Redesigning a nanobody against holo-[acyl-carrier-protein] synthase

The starting design is a nanobody that sits on a largely helical surface of holo-[acyl-carrier-protein] synthase from Alphaproteobacteria. All structures and binding outcomes described here come from computation, and none has been measured.

Target sequence: MIVGLGSDLIDIRRVEKTIARFGERFTERCFTEVERLKSDGRKARGASYAKRFAAKEACAKALGTGIARGVFWHEMGVVNLPGGKPTMELTGAAAVHLAALIPAGMEARIHLTITDDYPLAQAFVIIEAV

Starting nanobody: EVQLVESGGGLVQPGGSLTLSCAASGFTASSNDIAWYRQAPGKKRELVAGILFNGFIIYMDSVKGRFTISRDNAKNSVYLQMNSLRAEDTAVYYCATDREDEFDLGGEDQPFDLWGQGTLVTVSS

The predicted pose of the binder on its target:
């Protein structure tokens, strides 16, 4: 049963500019350590960050909450499953909101896809109760 | 015409307070990074505080706890409340943002493409 859907489209150059201007003051506050390690190891570092930013926005839309300033950013982390497929790991208040969407006796399953075609990055999130 | 106009600078004693304002005209600045920079005589322009496109607020360590950046979207304006001013805060203060239709990343030394004229803050006993 689909209980949430969200998408987001962002200009990679906006994220690149913000990273160039504010550095770790932005990246450490917005992204998990796993996300930063993944992105900092990429040639297309800015595109990697932009896709993960879009994933968090899409996830917040799928939850139906939006993002409170600074509260949910770390709590919606992109991680990779074995074989490399991306998904979202939710913690803290984001996890509480996720649980509230799921009927008793069911489990949440998050589906994430991310892509980029410079200068655009895109993410889609589906939240499924199974 | 697209522009940023700073105001509120002046002479103040150490420990005093000032509020700087930055009014944007000819464009909507609410979805871009906006920052205050300052330049002391003989020094490079440096970041003071910023409101990022996602709403995060950033301060340099030297001003954290003393300065507060805020935004009034209805007035298309950004403010810098400066408290407990020190002689080291003496500088020309600039606000900066991107034009809403600017997509190119400049060179490594080009933080923003739209700057105000600056307002002078002098902290002197």
């Amino acid at each position: 049963m689909i209980v949430g859907l969200g998408s987001d489209l962002i200009d990679i150059r906006r994220v690149e500019k913000t990273i160039a201007r504010f550095g770790e003051r932005f990246t450490e506050r917005c992204f998990t350590e796993v996300e930063r390690l993944k992105s900092d190891g990429r040639k297309a570092r800015g595109a990697s960050y932009a896709k993960r930013f879009a994933a968090k926005e899409a996830c917040a839309k799928a939850l139906g909450t939006g993002i409170a300033r600074g509260v949910f950013w770390h709590e919606m982390g992109v991680v990779n499953l074995p074989g490399g497929k991306p998904t979202m790991e939710l913690t803290g208040a984001a996890a509480v909101h996720l649980a509230a969407l799921i009927p008793a006796g069911m489990e949440a399953r998050i589906h994430l896809t991310i892509t980029d075609d410079y200068p655009l990055a895109q993410a889609f999130v589906i939240i499924e109760a199974v | 015409e697209v522009q940023l106009v700073e105001s509120g600078g002046g002479l103040v004693q150490p420990g005093g307070s000032l509020t700087l304002s930055c009014a944007a005209s000819g464009f909507t600045a609410s979805s871009n990074d906006i920052a205050w920079y300052r330049q002391a005589p003989g020094k490079k322009r440096e970041l003071v505080a910023g409101i990022l496109f996602n709403g995060f607020i950033i301060y340099m360590d030297s001003v954290k706890g003393r300065f507060t950046i805020s935004r009034d979207n209805a007035k298309n304006s950004v403010y810098l409340q400066m408290n407990s001013l020190r002689a080291e805060d003496t500088a020309v203060y600039y606000c900066a943002t991107d034009r809403e239709d600017e997509f190119d990343l400049g060179g490594e030394d080009q933080p923003f493409d739209l700057w105000g004229q600056g307002t002078l803050v002098t902290v002197s006993s």

Residues are numbered sequentially along each chain, without an antibody scheme. The binder's CDR2 loop covers a hydrophobic patch that includes target Phe22, Phe26, Phe53 and Trp73. In CDR1, binder Asp33 hydrogen-bonds to target Thr18 and forms a salt bridge with target Arg21. CDR3 also gathers around that arginine and nearby target Lys17.

1. The first round changes binder Ser31 to Gly, Asn54 to Phe and Gly107 to Ser. Ser31 grazes target Arg14, Asn54 rests against target Phe53 and Trp73, and Gly107 has no lasting contact. The combination is predicted to be advantageous and becomes the best design so far. Gly31 makes a backbone hydrogen bond to target Arg14, Phe54 additionally reaches target Phe26 and Cys30, and Ser107 stays off the interface. An aromatic ring plausibly suits this nonpolar patch better than an amide, though the round cannot apportion credit.

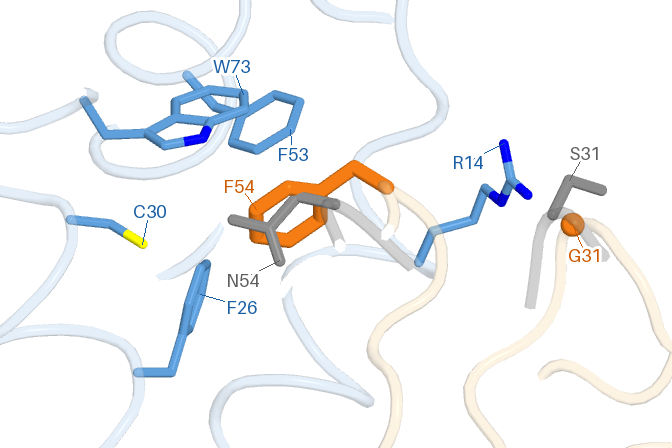
Binder Asn54 to Phe and Ser31 to Gly, with old side chains in gray, new ones in orange, and target Arg14, Phe26, Cys30, Phe53 and Trp73 in blue. These views use one predicted model apiece and draw its polar contacts as dashes; only those that persist from model to model count as bonds in the text.

2. Binder Ile57 to Ala shortens a CDR2 residue that only brushes target Arg29. The variant ranks about level and is not kept. Ala57 has no steady partner, suggesting that the isoleucine side chain adds little.

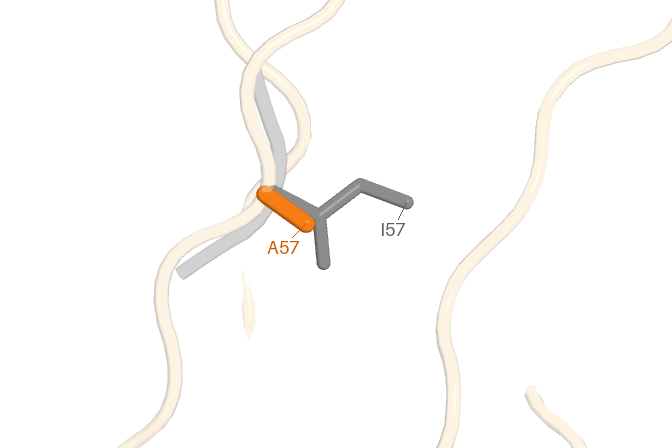
Binder Ile57 to Ala, with no target residue near enough to draw.

3. In CDR1, binder Ala35 to His enlarges a residue in light contact with target Phe22. A large predicted loss follows, so Ala35 stays. The variant cannot be placed reliably on the target, leaving no contacts to interpret, but the site may lack room for a polar ring.

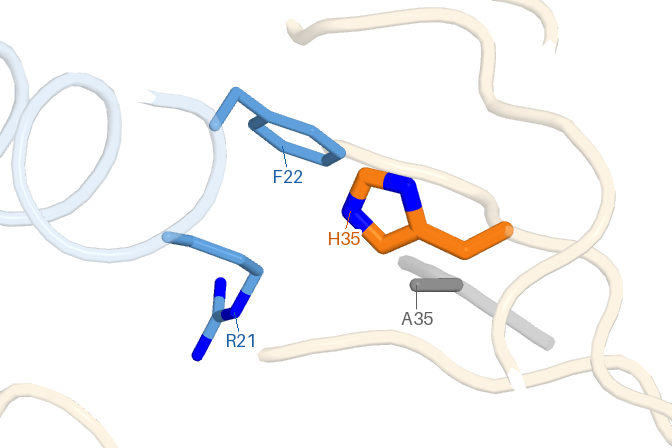
Binder Ala35 to His, beside target Arg21 and Phe22.

4. Binder Phe112 to Asp replaces a CDR3 ring that lies against target Arg21. This is expected to reduce affinity greatly and is dropped. Despite its opposite charge, Asp112 does not engage the arginine. Binder Tyr37 and Asp113 bond to it instead, while binder Asp33 loses its salt bridge. The ring probably offers a flat face that holds the arginine in a favorable position.

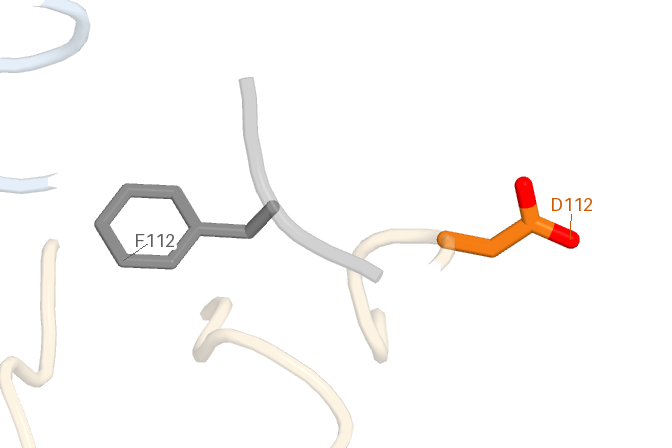
Binder Phe112 to Asp, with the old binder laid onto the new pose and no target residue close enough to show.

5. Binder Phe54 to Val trims the side chain touching target Phe26, Cys30, Phe53 and Trp73. The design ranks lower, and Phe54 is retained. Valine still meets the aromatic residues but loses target Cys30, which suggests that size matters here as well as hydrophobicity.

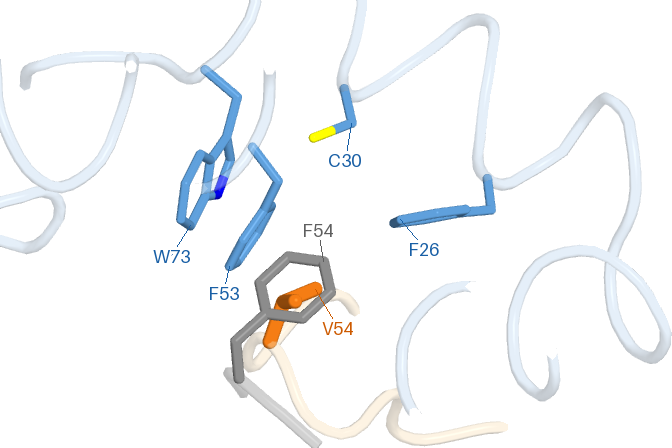
Binder Phe54 to Val, among target Phe26, Cys30, Phe53 and Trp73.

6. Binder Phe56 to Leu alters a CDR2 residue resting on target Arg29 and Cys30. The result is a predicted gain, and the change is carried forward. Leu56 keeps target Arg29 and exchanges Cys30 for Phe72, in a target loop. A smaller hydrophobic group may fit more comfortably beside binder Phe54, which already covers target Cys30.

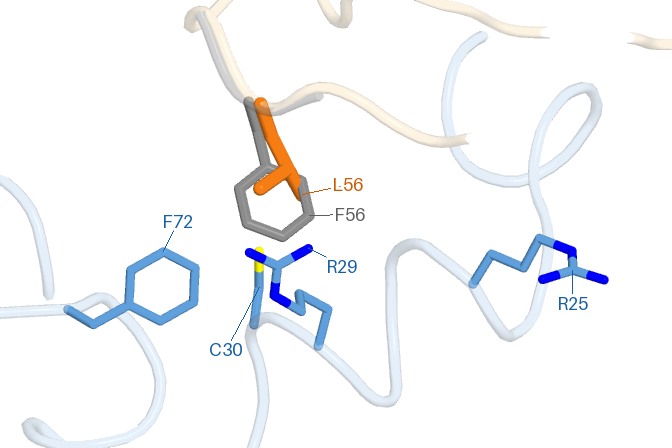
Binder Phe56 to Leu, with target Arg25, Arg29, Cys30 and Phe72.

7. Binder Leu52 to Ala cuts back a CDR2 side chain that meets target Thr18, Phe22 and Phe26. It is predicted to be tolerated, without a gain, so Leu52 remains. Alanine only skims target Thr18 and Phe22, but binder Leu56 picks up target Phe26 and Cys30, which may compensate.

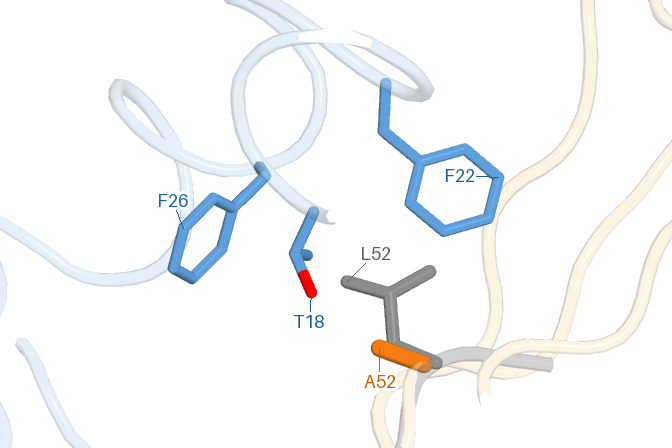
Binder Leu52 to Ala, facing target Thr18, Phe22 and Phe26.

8. This round combines binder Gly31 to Trp, Phe53 to Tyr, Leu56 to Arg and Phe112 to Gln. Gly31 bonds through the backbone to target Arg14, and binder Phe53 sits among target Ile10, Arg14, Val15, Thr18 and Phe53. Leu56 touches target Arg29 and Phe72, and Phe112 touches target Arg21. The set is predicted to be severely damaging and is discarded. No dependable binding pose emerges. Losing the ring at 112 is a suspect, given round 4, but crowding or repulsion from target Arg29 could also contribute.

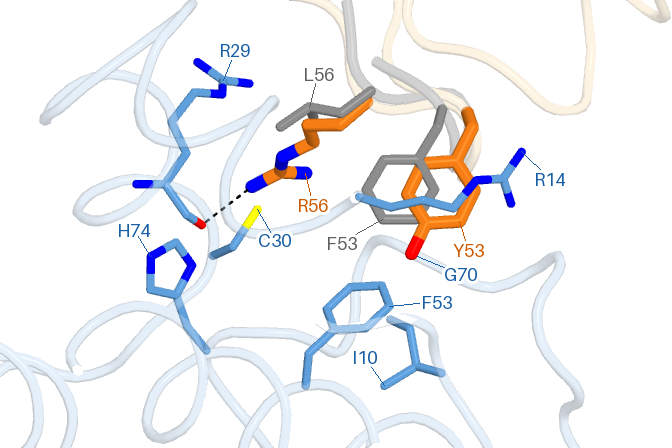
Binder Phe53 to Tyr and Leu56 to Arg, with target residues including Ile10, Arg14, Arg29, Cys30 and Phe53.

9. Binder Ile57 to Ala returns, now next to Leu56, with the isoleucine still just grazing target Arg29. The ranking hardly moves, and Ile57 stays. Ala57 forms a backbone hydrogen bond to that arginine, an interaction that needs no large side chain.

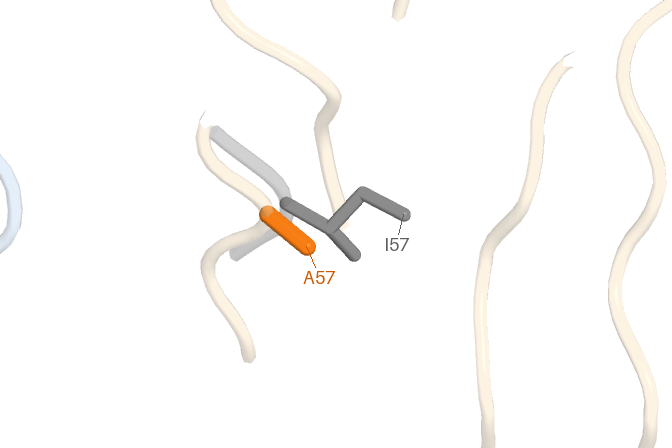
Binder Ile57 to Ala, with no target residue in drawing range.

10. Binder Ile34 to Val, Ile58 to Val, Asp109 to Asn and Asp113 to Ser arrive together. Only Ile58 has steady contacts, with target Phe22, Arg25 and Phe26. The group is expected to enhance affinity and gives the new best design so far. Val58 keeps target Phe22 and Arg25, Val34 lightly meets target Phe22, and Asn109 and Ser113 remain unengaged. Binder Ile57 regains a backbone hydrogen bond to target Arg29. CDR2 may settle better, but the contacts offer no clear explanation.

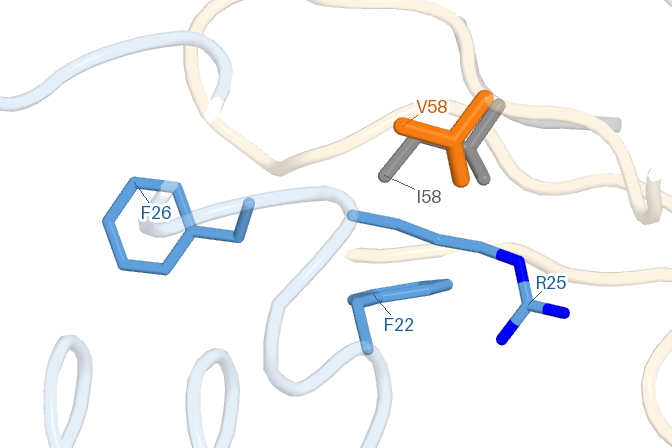
Binder Ile58 to Val, alongside target Phe22, Arg25 and Phe26.

11. The binder changes are Phe53 to Met, Phe54 to His, Asp98 to Glu and Phe103 to Met. Binder Phe53 contacts target Ile10, Arg14, Thr18 and Phe53, while Phe54 contacts target Phe26, Cys30, Phe53 and Trp73. Asp98 pairs with target Arg21, and Phe103 brushes target Arg13. The variant ranks far lower and is set aside. Met53 shifts from target Ile10 and Arg14 to Val15 and Phe26, and His54 gives up target Phe26 and Cys30 while hydrogen-bonding to target Glu57. Glu98 keeps the salt bridge, and Met103 leans on target Arg13. Poorer hydrophobic filling by CDR2 is a likely cause, although no change is isolated.

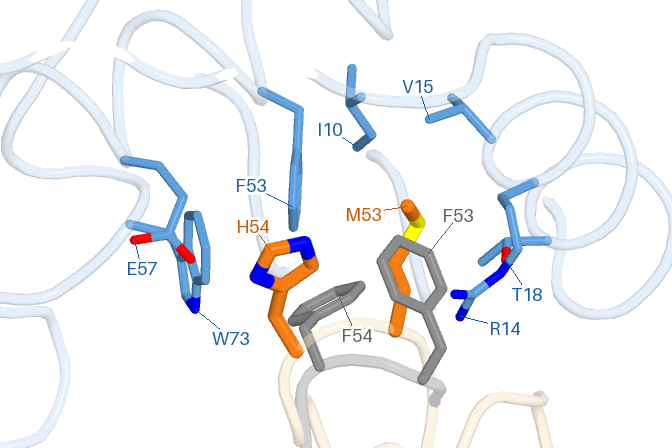
Binder Phe53 to Met and Phe54 to His, with target Ile10, Arg14, Val15, Thr18, Phe53, Glu57 and Trp73.

12. Next come binder Gly50 to Lys, Tyr59 to Trp and Leu105 to Phe. Gly50 just reaches target Phe22, Tyr59 has a backbone hydrogen bond to target Arg25, and Leu105 lies against target Lys17. The predicted loss is large, and none is kept. With no trustworthy pose, the cause is uncertain, though a lysine forced against target Phe22 could be costly.

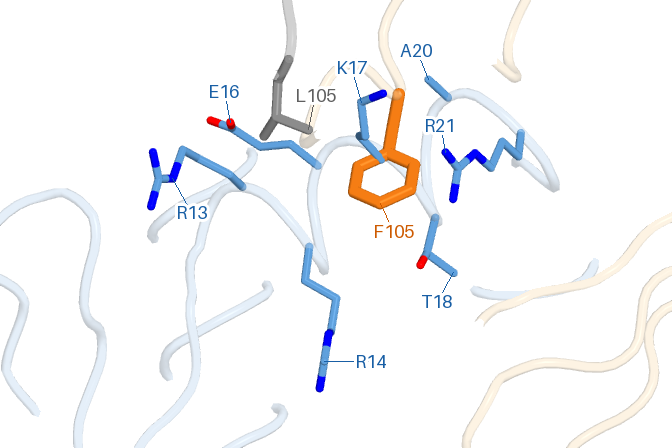
Binder Leu105 to Phe, laid onto the earlier design's pose, near target residues including Arg13, Lys17 and Arg21.

13. Binder Asp98 to Asn neutralizes a CDR3 residue that forms a salt bridge with target Arg21. Predicted affinity is essentially unchanged, and Asp98 stays. Asn98 has only faint contact with target Lys17 and Arg21, so this bridge seems dispensable, perhaps because binder Asp33 also pairs with the arginine.

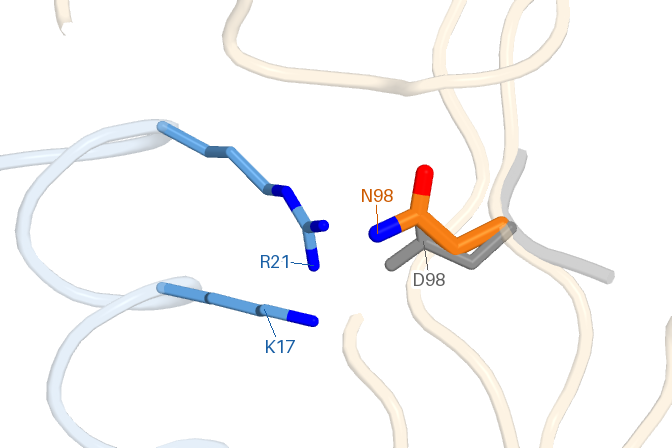
Binder Asp98 to Asn, near target Lys17 and Arg21.

14. Binder Leu56 to Gln puts an amide where leucine meets target Arg29 and Phe72. The change is predicted to be damaging and is not adopted. Gln56 holds on to target Arg29 but loses Phe72. Both glutamine and phenylalanine lack that contact and rank below leucine, suggesting that it is useful.

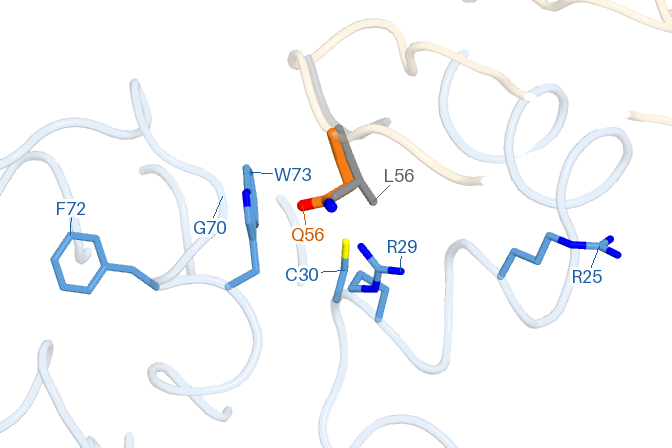
Binder Leu56 to Gln, with target residues including Arg29, Cys30, Phe72 and Trp73.

15. Binder Phe53 to Glu puts an acid in place of the ring lodged among target Ile10, Arg14, Thr18 and Phe53. Affinity is expected to fall sharply, so the ring stays. Glu53 forms a salt bridge with target Arg14 but gives up the nonpolar contacts, and binder Phe54 loses target Cys30. The charge pair apparently cannot repay the lost hydrophobic burial.

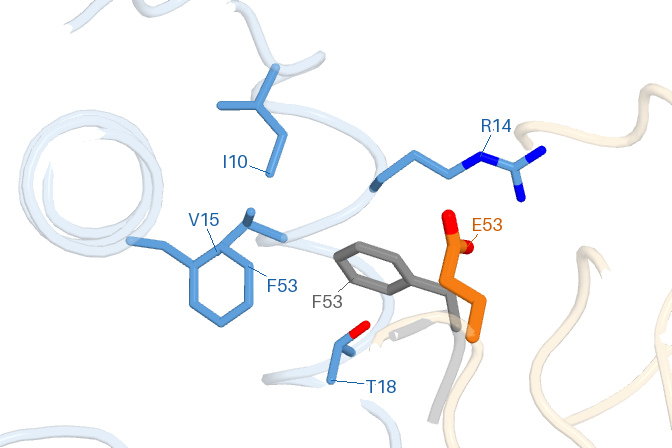
Binder Phe53 to Glu, among target Ile10, Arg14, Val15, Thr18 and Phe53.

The best design overall comes from round 10. It ranks far higher than the start and has a confidently predicted interface. It carries the binder changes Ser31 to Gly, Ile34 to Val, Asn54 to Phe, Phe56 to Leu, Ile58 to Val, Gly107 to Ser, Asp109 to Asn and Asp113 to Ser.

Final nanobody: EVQLVESGGGLVQPGGSLTLSCAASGFTASGNDVAWYRQAPGKKRELVAGILFFGLIVYMDSVKGRFTISRDNAKNSVYLQMNSLRAEDTAVYYCATDREDEFDLGSENQPFSLWGQGTLVTVSS

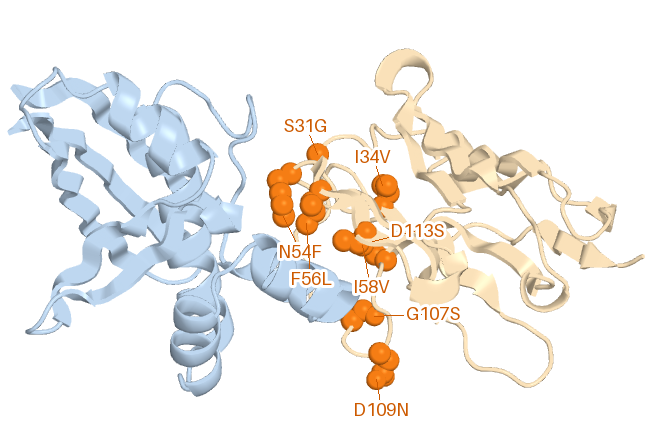
The whole final complex, with the target in pale blue, the binder in pale orange and side chains that differ from the start as orange spheres.

For this target, the predictions favor a hydrophobic CDR2, with phenylalanines at binder positions 53 and 54 over the nonpolar patch and leucine at 56 reaching target Phe72. They also favor keeping binder Phe112 against target Arg21, which binder Asp33 engages too, although Asp33 is never varied. Binder positions 52 and 57 each accept alanine, and 98 accepts asparagine. The predictions argue against histidine at binder position 35, a small side chain at 54, a polar one at 56, and trading the ring at 53 or 112 for an acid, even with a target arginine close by.